# Side-chain replacements in a minibinder for an iron-containing alcohol dehydrogenase

The target was an iron-containing alcohol dehydrogenase from Enterobacteriaceae.

Target sequence: MAIGQEITALYGIDHARTLAIVMPALWRLCKKEKAEKLAQYGARVWNIPESDSEKMADEAINATVEFFEQMGVKTRLSDYGLGAEDISAVIGKLKEHGHIALGEHGKITAEVAETILNMAL

Starting binder sequence: DDDDDDDDDDDLSSKKRNAIKLFQLLGAIITIDPDEDSKNKELLDFVKEFAKEADDEGKKLAEEAIEAVEANGDDGFIDIIVDFINEVRKAQ

The predicted pose of the binder on its target:
Amino acid sequence: MAIGQEITALYGIDHARTLAIVMPALWRLCKKEKAEKLAQYGARVWNIPESDSEKMADEAINATVEFFEQMGVKTRLSDYGLGAEDISAVIGKLKEHGHIALGEHGKITAEVAETILNMAL
Amino acid sequence: DDDDDDDDDDDLSSKKRNAIKLFQLLGAIITIDPDEDSKNKELLDFVKEFAKEADDEGKKLAEEAIEAVEANGDDGFIDIIVDFINEVRKAQ
Repeated sequence: MAIGQEITALYGIDHARTLAIVMPALWRLCKKEKAEKLAQYGARVWNIPESDSEKMADEAINATVEFFEQMGVKTRLSDYGLGAEDISAVIGKLKEHGHIALGEHGKITAEVAETILNMAL
Repeated sequence: DDDDDDDDDDDLSSKKRNAIKLFQLLGAIITIDPDEDSKNKELLDFVKEFAKEADDEGKKLAEEAIEAVEANGDDGFIDIIVDFINEVRKAQ
């Protein structure tokens, strides 16, 4: 994922660790669109007994984050001492390297990437 | 639990790296808009790409995932994730 690669390049954070930062935020961003699939995931993987699809999706994402934390893998930019200025730096590098239309069908623009990173603070 | 000095260099155990990458593959499955004709092929292609750069444990996971997807599609892949998560938890 290009967002995680730029974080690695700027701050030396292990690429696998950057995936654990960005992926939950991305899932939260697409939660409403993918609520049924996330709910199936929450029921099957985490045995969550919630019946409301969006609430189940939230709980599934939270359980995934808790799992990463239990493995000793931090899930927030602030856990690495990074804040809003660092988000701006990452977005600048994404634009500089031409990574402006990322993800499925190019839907992840620089504005969407900034939203993802702010959700990951 | 002890501070593990290995955490800062290539610090994640192979199980932890593989778990994160399996969740990345799950994320791809969740975000792909599947039509039935291409879904299993795209999933198998992602698993094969994962296997090319994986360690020995990751290659074994990829083989199990391929067999599970061929037998049961998405449900098979989720079963692999469940089993592997439980193994990671037991190793903690």

All structures and binding effects here are model predictions, and experiments might show something different.

Round 1. The predicted affinity conferred by L12I + L26E trailed that of the starting design, which remained the template, the best design so far. Binder Leu12, in a loop, had rested against target Arg17, while Leu26, in the binder's second helix, lay against target Trp27 and Tyr41. The variant had no dependable binding pose. A charged glutamate beside those aromatic rings was a plausible cause, though the reshaped residue 12 could also have mattered.

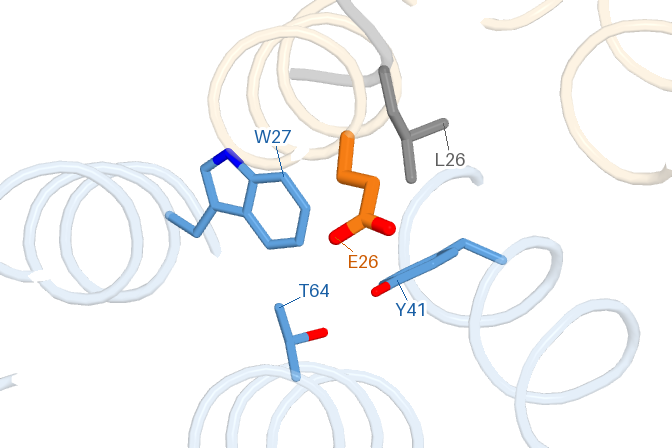
L26E laid onto the template's pose near target Trp27, Tyr41 and Thr64, with the old side chain gray, the new one orange and target residues blue. These views use one predicted model apiece and draw its polar contacts as dashes; a bond that most other predictions lack is treated as absent in the text.

Round 2. F23R + L26I was predicted to destabilize the complex. Binder Phe23, also in the second helix, had filled a largely hydrophobic pocket made of target Met23, Tyr41, Trp46, Thr64, Phe67 and Phe68. Arginine would bring a charge into that pocket, and isoleucine would branch closer to the backbone than Leu26 did. Either might explain why the variant could not be placed reliably.

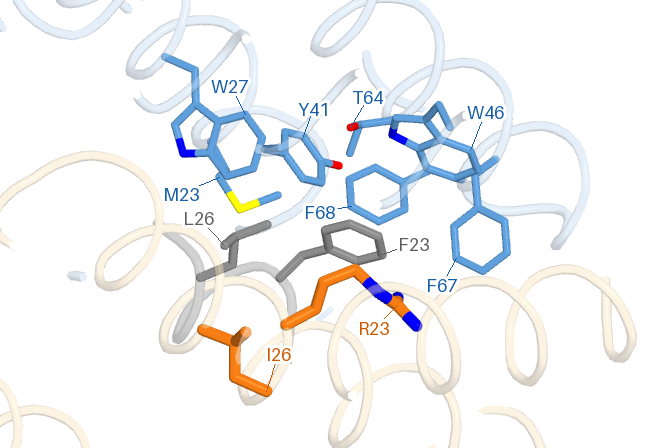
F23R + L26I laid onto the template's pose among target Met23, Trp27, Tyr41, Trp46 and Phe67.

Round 3. The sequence containing R17Y + A19R was predicted to bind more loosely. Binder Arg17 had formed a salt bridge with target Asp14, and binder Ala19 had sat against target Phe67. Tyrosine cannot supply that charge pairing, and a long arginine may have crowded a spot that suited a methyl group. The resulting pose was too uncertain to read contacts from.

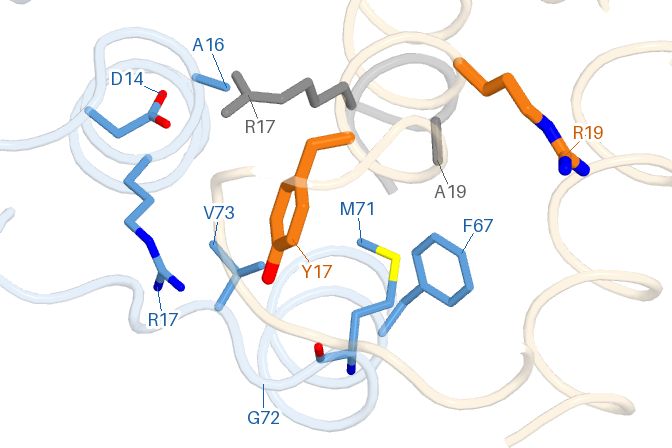
R17Y + A19R laid onto the template's pose near target Asp14, Phe67 and Met71.

Round 4. With I78E + I81Q, computed affinity fell below the template's. Both isoleucines belonged to the binder's fifth helix, with Ile78 against target Arg44 and Ile81 against target Val45. Glutamate might in principle have paired with that arginine, but no clear binding arrangement emerged. Making both positions polar probably sacrificed useful hydrophobic contact.

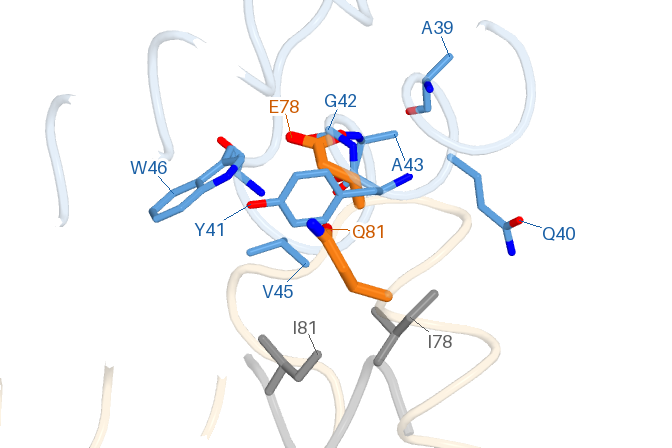
I78E + I81Q laid onto the template's pose near target Gln40, Tyr41, Val45 and Trp46.

Round 5. The modelled outcome of I20A + I30A was a less stable complex. In the binder's second helix, Ile20 had nestled among target Ala16, Phe68 and Val73, and Ile30 among target Trp27, Lys34, Lys37 and Leu38. The variant lacked a well-defined pose. Alanine is much shorter than isoleucine, so it likely left space unfilled at one or both sites.

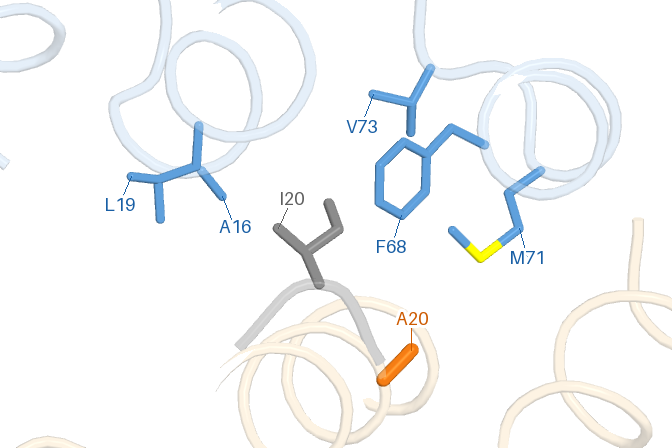
I20A laid onto the template's pose near target Ala16, Leu19, Phe68 and Val73.

Round 6. The sequence containing I30R + D79E was expected to hold the target less tightly. Replacing binder Ile30 with arginine put a positive charge where target Lys34 and Lys37 could repel it. Binder Asp79 had made a salt bridge with target Arg44, and glutamate kept the charge but lengthened the side chain. Repulsion seemed the likelier problem, although the uncertain pose left this open.

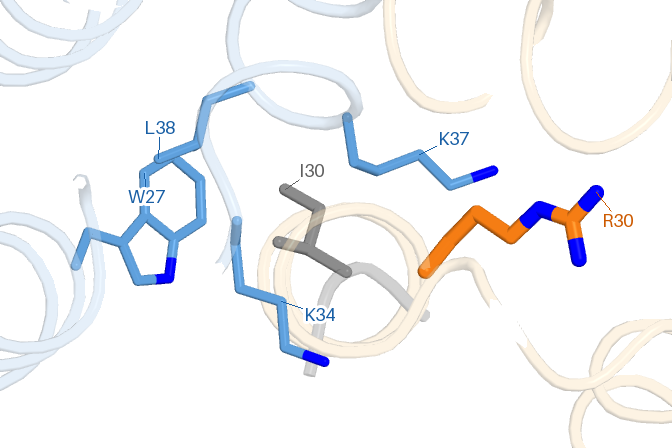
I30R laid onto the template's pose near target Trp27, Lys34, Lys37 and Leu38.

Round 7. The affinity computed for L12N + I78T trailed the template's. Binder Leu12 and Ile78 had each leaned on a target arginine, Arg17 and Arg44 respectively. Arginine has a hydrocarbon stem that can support nonpolar neighbours, and the more polar asparagine and threonine may have covered those stems poorly. New contacts could not be assigned with confidence.

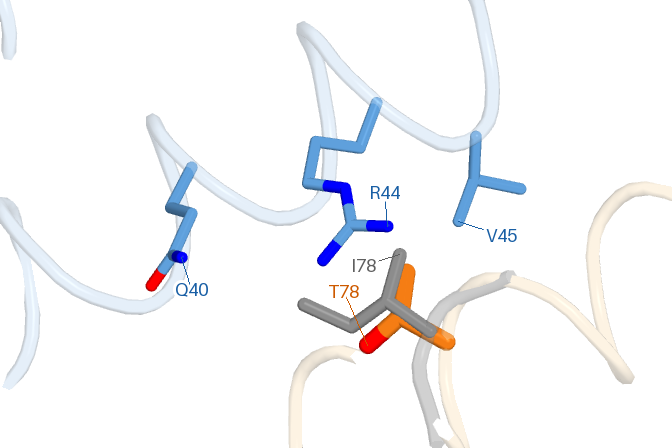
I78T with target Gln40, Arg44 and Val45.

Round 8. L12R + L26Q destabilized the modelled complex, leaving its geometry in doubt. Binder position 12 now carried a positive charge where leucine had met target Arg17. Position 26 offered a polar amide in place of the leucine beside target Trp27 and Tyr41. As in round 1, the result fitted a preference for a nonpolar residue 26, but position 12 had again changed alongside it.

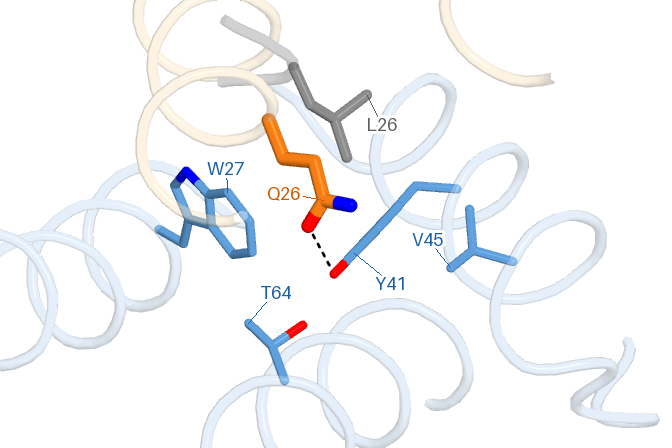
L26Q with target Trp27, Tyr41, Val45 and Thr64.

Round 9. The sequence containing L26M + I30V was predicted to bind about as tightly as the template, which was retained. Binder Met26 preserved leucine's contacts with target Trp27 and Tyr41. Binder Val30 no longer reached Trp27, but still touched target Lys34, Lys37 and Leu38 and added a backbone hydrogen bond to Lys34. Elsewhere, binder Asp11 lost its salt bridge with target Arg17. Staying hydrophobic and similar in size apparently sufficed for this pair.

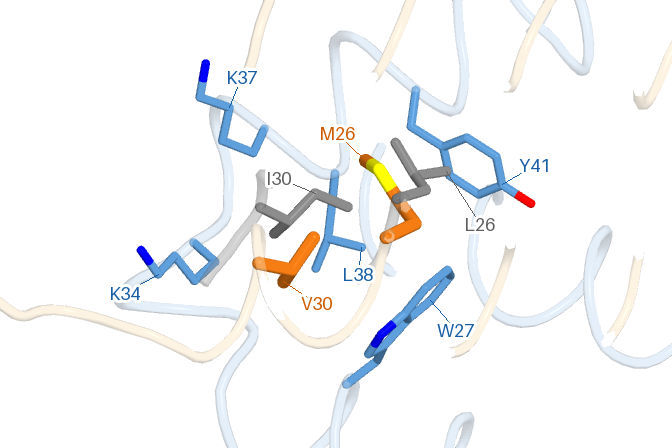
L26M + I30V with target Trp27, Lys34, Lys37, Leu38 and Tyr41.

Round 10. G27D + D75E conferred lower predicted affinity than the template had. Binder Gly27 had only grazed target Trp27, so aspartate added bulk and charge where there had been no side chain. Binder Asp75, in the fifth helix, had hydrogen-bonded to target Gln40 and engaged target Arg44 through a salt bridge and a backbone hydrogen bond. The longer glutamate may have upset that geometry, but no trustworthy pose was available to check.

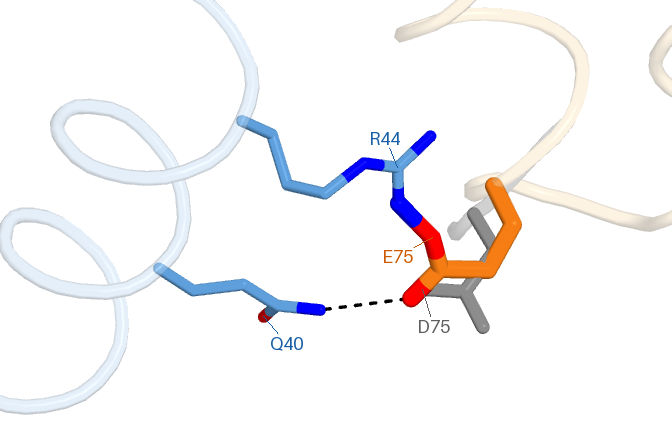
D75E with target Gln40 and Arg44.

Round 11. The expected effect of R17D + F23W was to destabilize the complex. Reversing the charge at binder position 17 turned the attraction to target Asp14 into a likely repulsion. Tryptophan kept position 23 aromatic, but may have been too large for the pocket around target Met23 and Phe68. The variant's placement was unresolved, and neither replacement could be singled out.

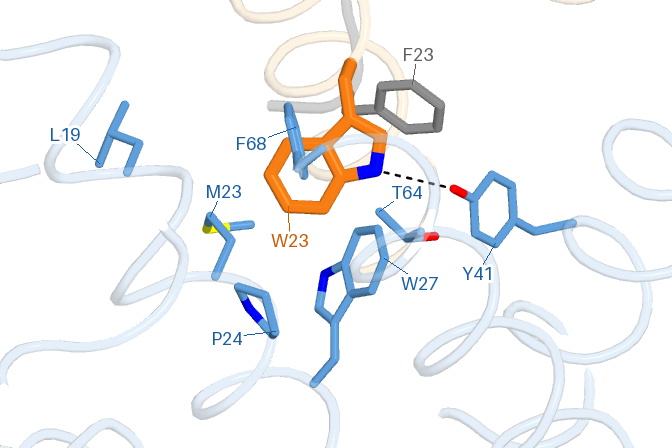
F23W with target Leu19, Met23, Trp27, Tyr41 and Phe68.

Round 12. The sequence containing F23Y + I78M bound with roughly unchanged tightness in the prediction and was not carried forward. Binder Tyr23 kept target Met23, Thr64 and Phe68 and gained Trp27, while losing Tyr41, Trp46 and Phe67. Binder Met78 retained target Arg44 and extended to Gln40 and Tyr41. Binder Arg89 also picked up target Phe67, and binder Val88 let go of target Met71. These gains and losses may have balanced out.

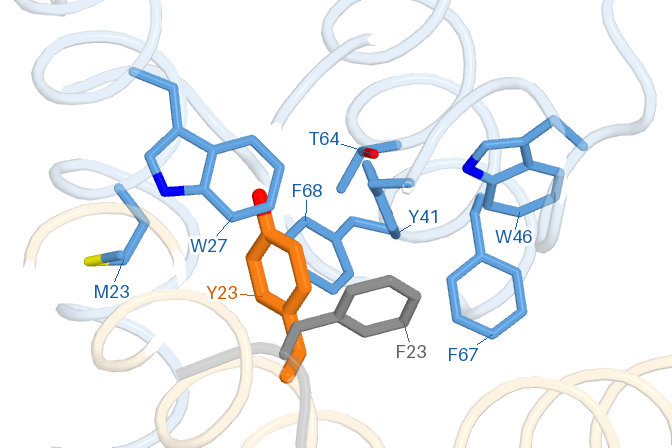
F23Y with target Met23, Trp27, Tyr41, Trp46, Thr64, Phe67 and Phe68.

Round 13. The modelled affinity of I30L + R89V fell short of the template's, and no convincing pose was found. Leucine matched binder Ile30 in size but would present a different shape to target Trp27 and Leu38. Binder Arg89, late in the fifth helix, had lain against target Trp46, which a short valine might not reach. Shape, reach or both could have been responsible.

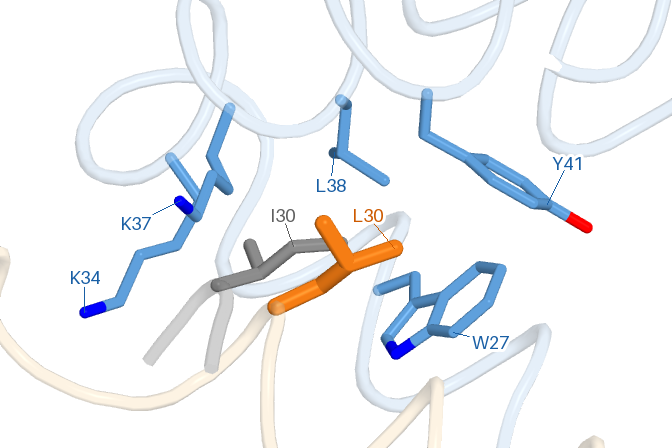
I30L with target Trp27, Lys34, Lys37, Leu38 and Tyr41.

Round 14. F23L + I81F was computed to make the complex less stable. It removed the binder's ring from the pocket lined by target Trp46, Phe67 and Phe68, and introduced a ring where binder Ile81 had met target Val45. The binding mode became unclear. Both new residues were hydrophobic, suggesting that fit mattered as well as greasiness.

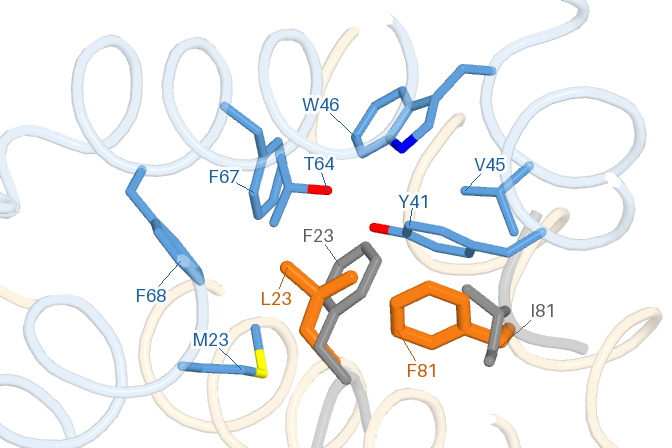
F23L + I81F with target Met23, Tyr41, Val45, Trp46, Phe67 and Phe68.

Round 15. The sequence containing D11G + I85K was predicted to bind far more tightly and became the template. In the binder's loop, Gly11 gave up aspartate's salt bridge with target Arg17 and made no lasting contact. In the fifth helix, Lys85 kept isoleucine's contacts with target Trp46 and Phe67 and added a hydrogen bond to the backbone of target Val45. Binder Arg89 moved from Trp46 to Phe67, and binder Gln92 reached target Met71. Lysine's nonpolar stem and polar tip may have suited this site, though glycine's flexibility could also have contributed.

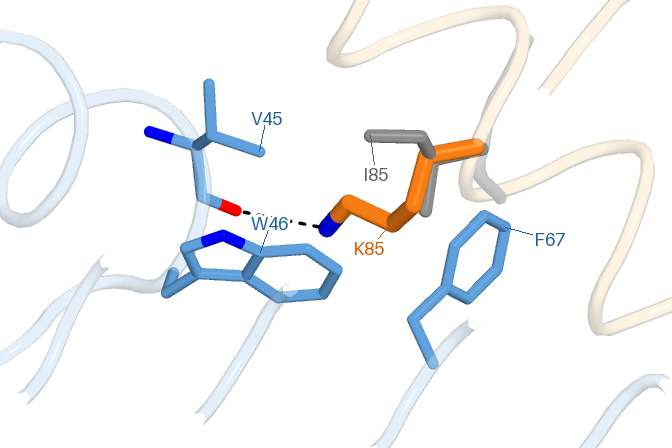
I85K with target Val45, Trp46 and Phe67.

Round 16. The predicted affinity conferred by D10N + I32E far exceeded that of the new template, so both replacements were carried forward. Binder Asp10 had only brushed target Arg17, and Asn10 made no persistent contact. Neither isoleucine nor glutamate at binder position 32, in the second helix, touched the target consistently, and binder Gln92 lost its contact with target Met71. These contacts did not explain the gain. One possibility was that the extra negative charge at position 32 complemented target Lys34 and Lys37 from a distance.

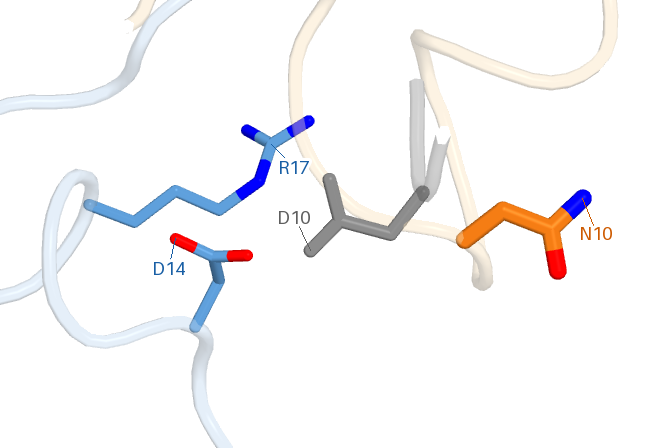
D10N with target Asp14 and Arg17.

Round 17. K15I + I30V was predicted to destabilize the complex greatly, and the template stood. Binder position 15 had no stable target contact before or after. Binder Ile30 had touched target Lys34, Lys37, Leu38 and Tyr41, whereas Val30 kept only Leu38. Binder Ala19 also lost target Phe67, binder Ile20 lost target Leu19, and binder Asp33 lost its salt bridge with target Lys34. Valine had been tolerated in round 9, so its effect may have depended on the surrounding sequence, or K15I may have done the damage indirectly.

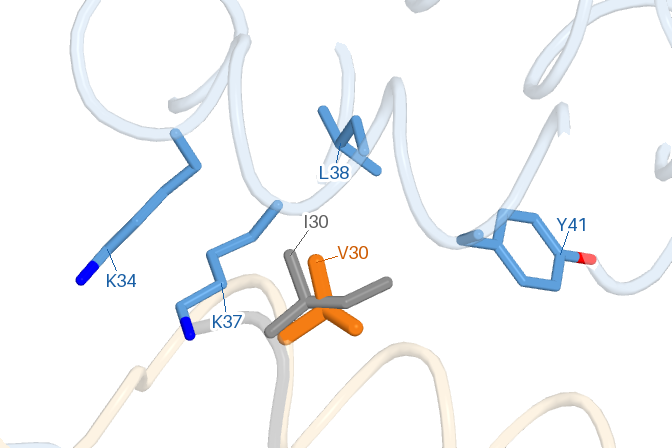
I30V with target Lys34, Lys37, Leu38 and Tyr41.

The best design overall came from round 16 and carried D10N + D11G + I32E + I85K. It was predicted to bind far better than the starting design, with a confidently modelled interface.

Final binder sequence: DDDDDDDDDNGLSSKKRNAIKLFQLLGAIITEDPDEDSKNKELLDFVKEFAKEADDEGKKLAEEAIEAVEANGDDGFIDIIVDFKNEVRKAQ

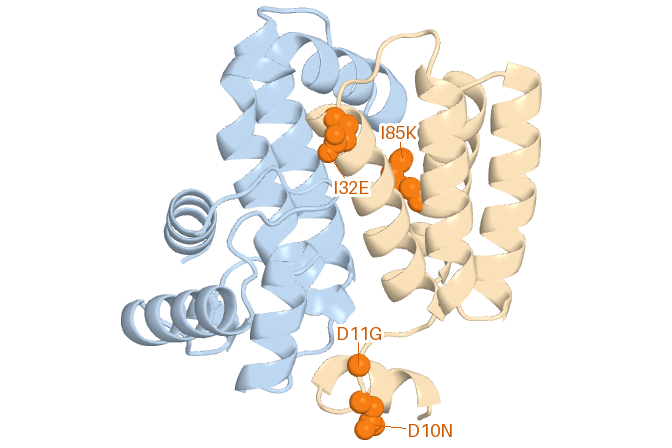
The whole final complex, with the target pale blue, the binder pale orange and side chains that differ from the start shown as orange spheres.

Because replacements always came in pairs, the lessons for individual positions remained inferences. The predictions favored a hydrophobic face on the binder's second helix. Phe23 filled the pocket around target Met23, Trp46, Phe67 and Phe68, with tyrosine a tolerated alternative. Ile20 lay against target Phe68 and Val73, small Ala19 against Phe67, and Leu26 against Tyr41, where methionine also served. Isoleucine was the safest choice at position 30, beside target Leu38.

On the fifth helix, the predictions favored isoleucine or methionine at position 78 against target Arg44, and valines at 82 and 88 against target Val45 and Met71 respectively. Lys85 lay along target Val45, Trp46 and Phe67, although its hydrogen bond from round 15 was not seen in the final model. Around this core, the favored design paired opposite charges: binder Arg17 with target Asp14, binder Asp75 with target Arg44, and binder Asp33 with target Lys34 and Lys37. The salt bridge from binder Asp11 was dispensable.

The modelled results argued against putting charged or strongly polar groups in place of Phe23, Leu26 or Ile30, shrinking Ile20 and Ile30 to alanine, exchanging the ring at position 23 for leucine or tryptophan, and giving up the positive charge at binder position 17.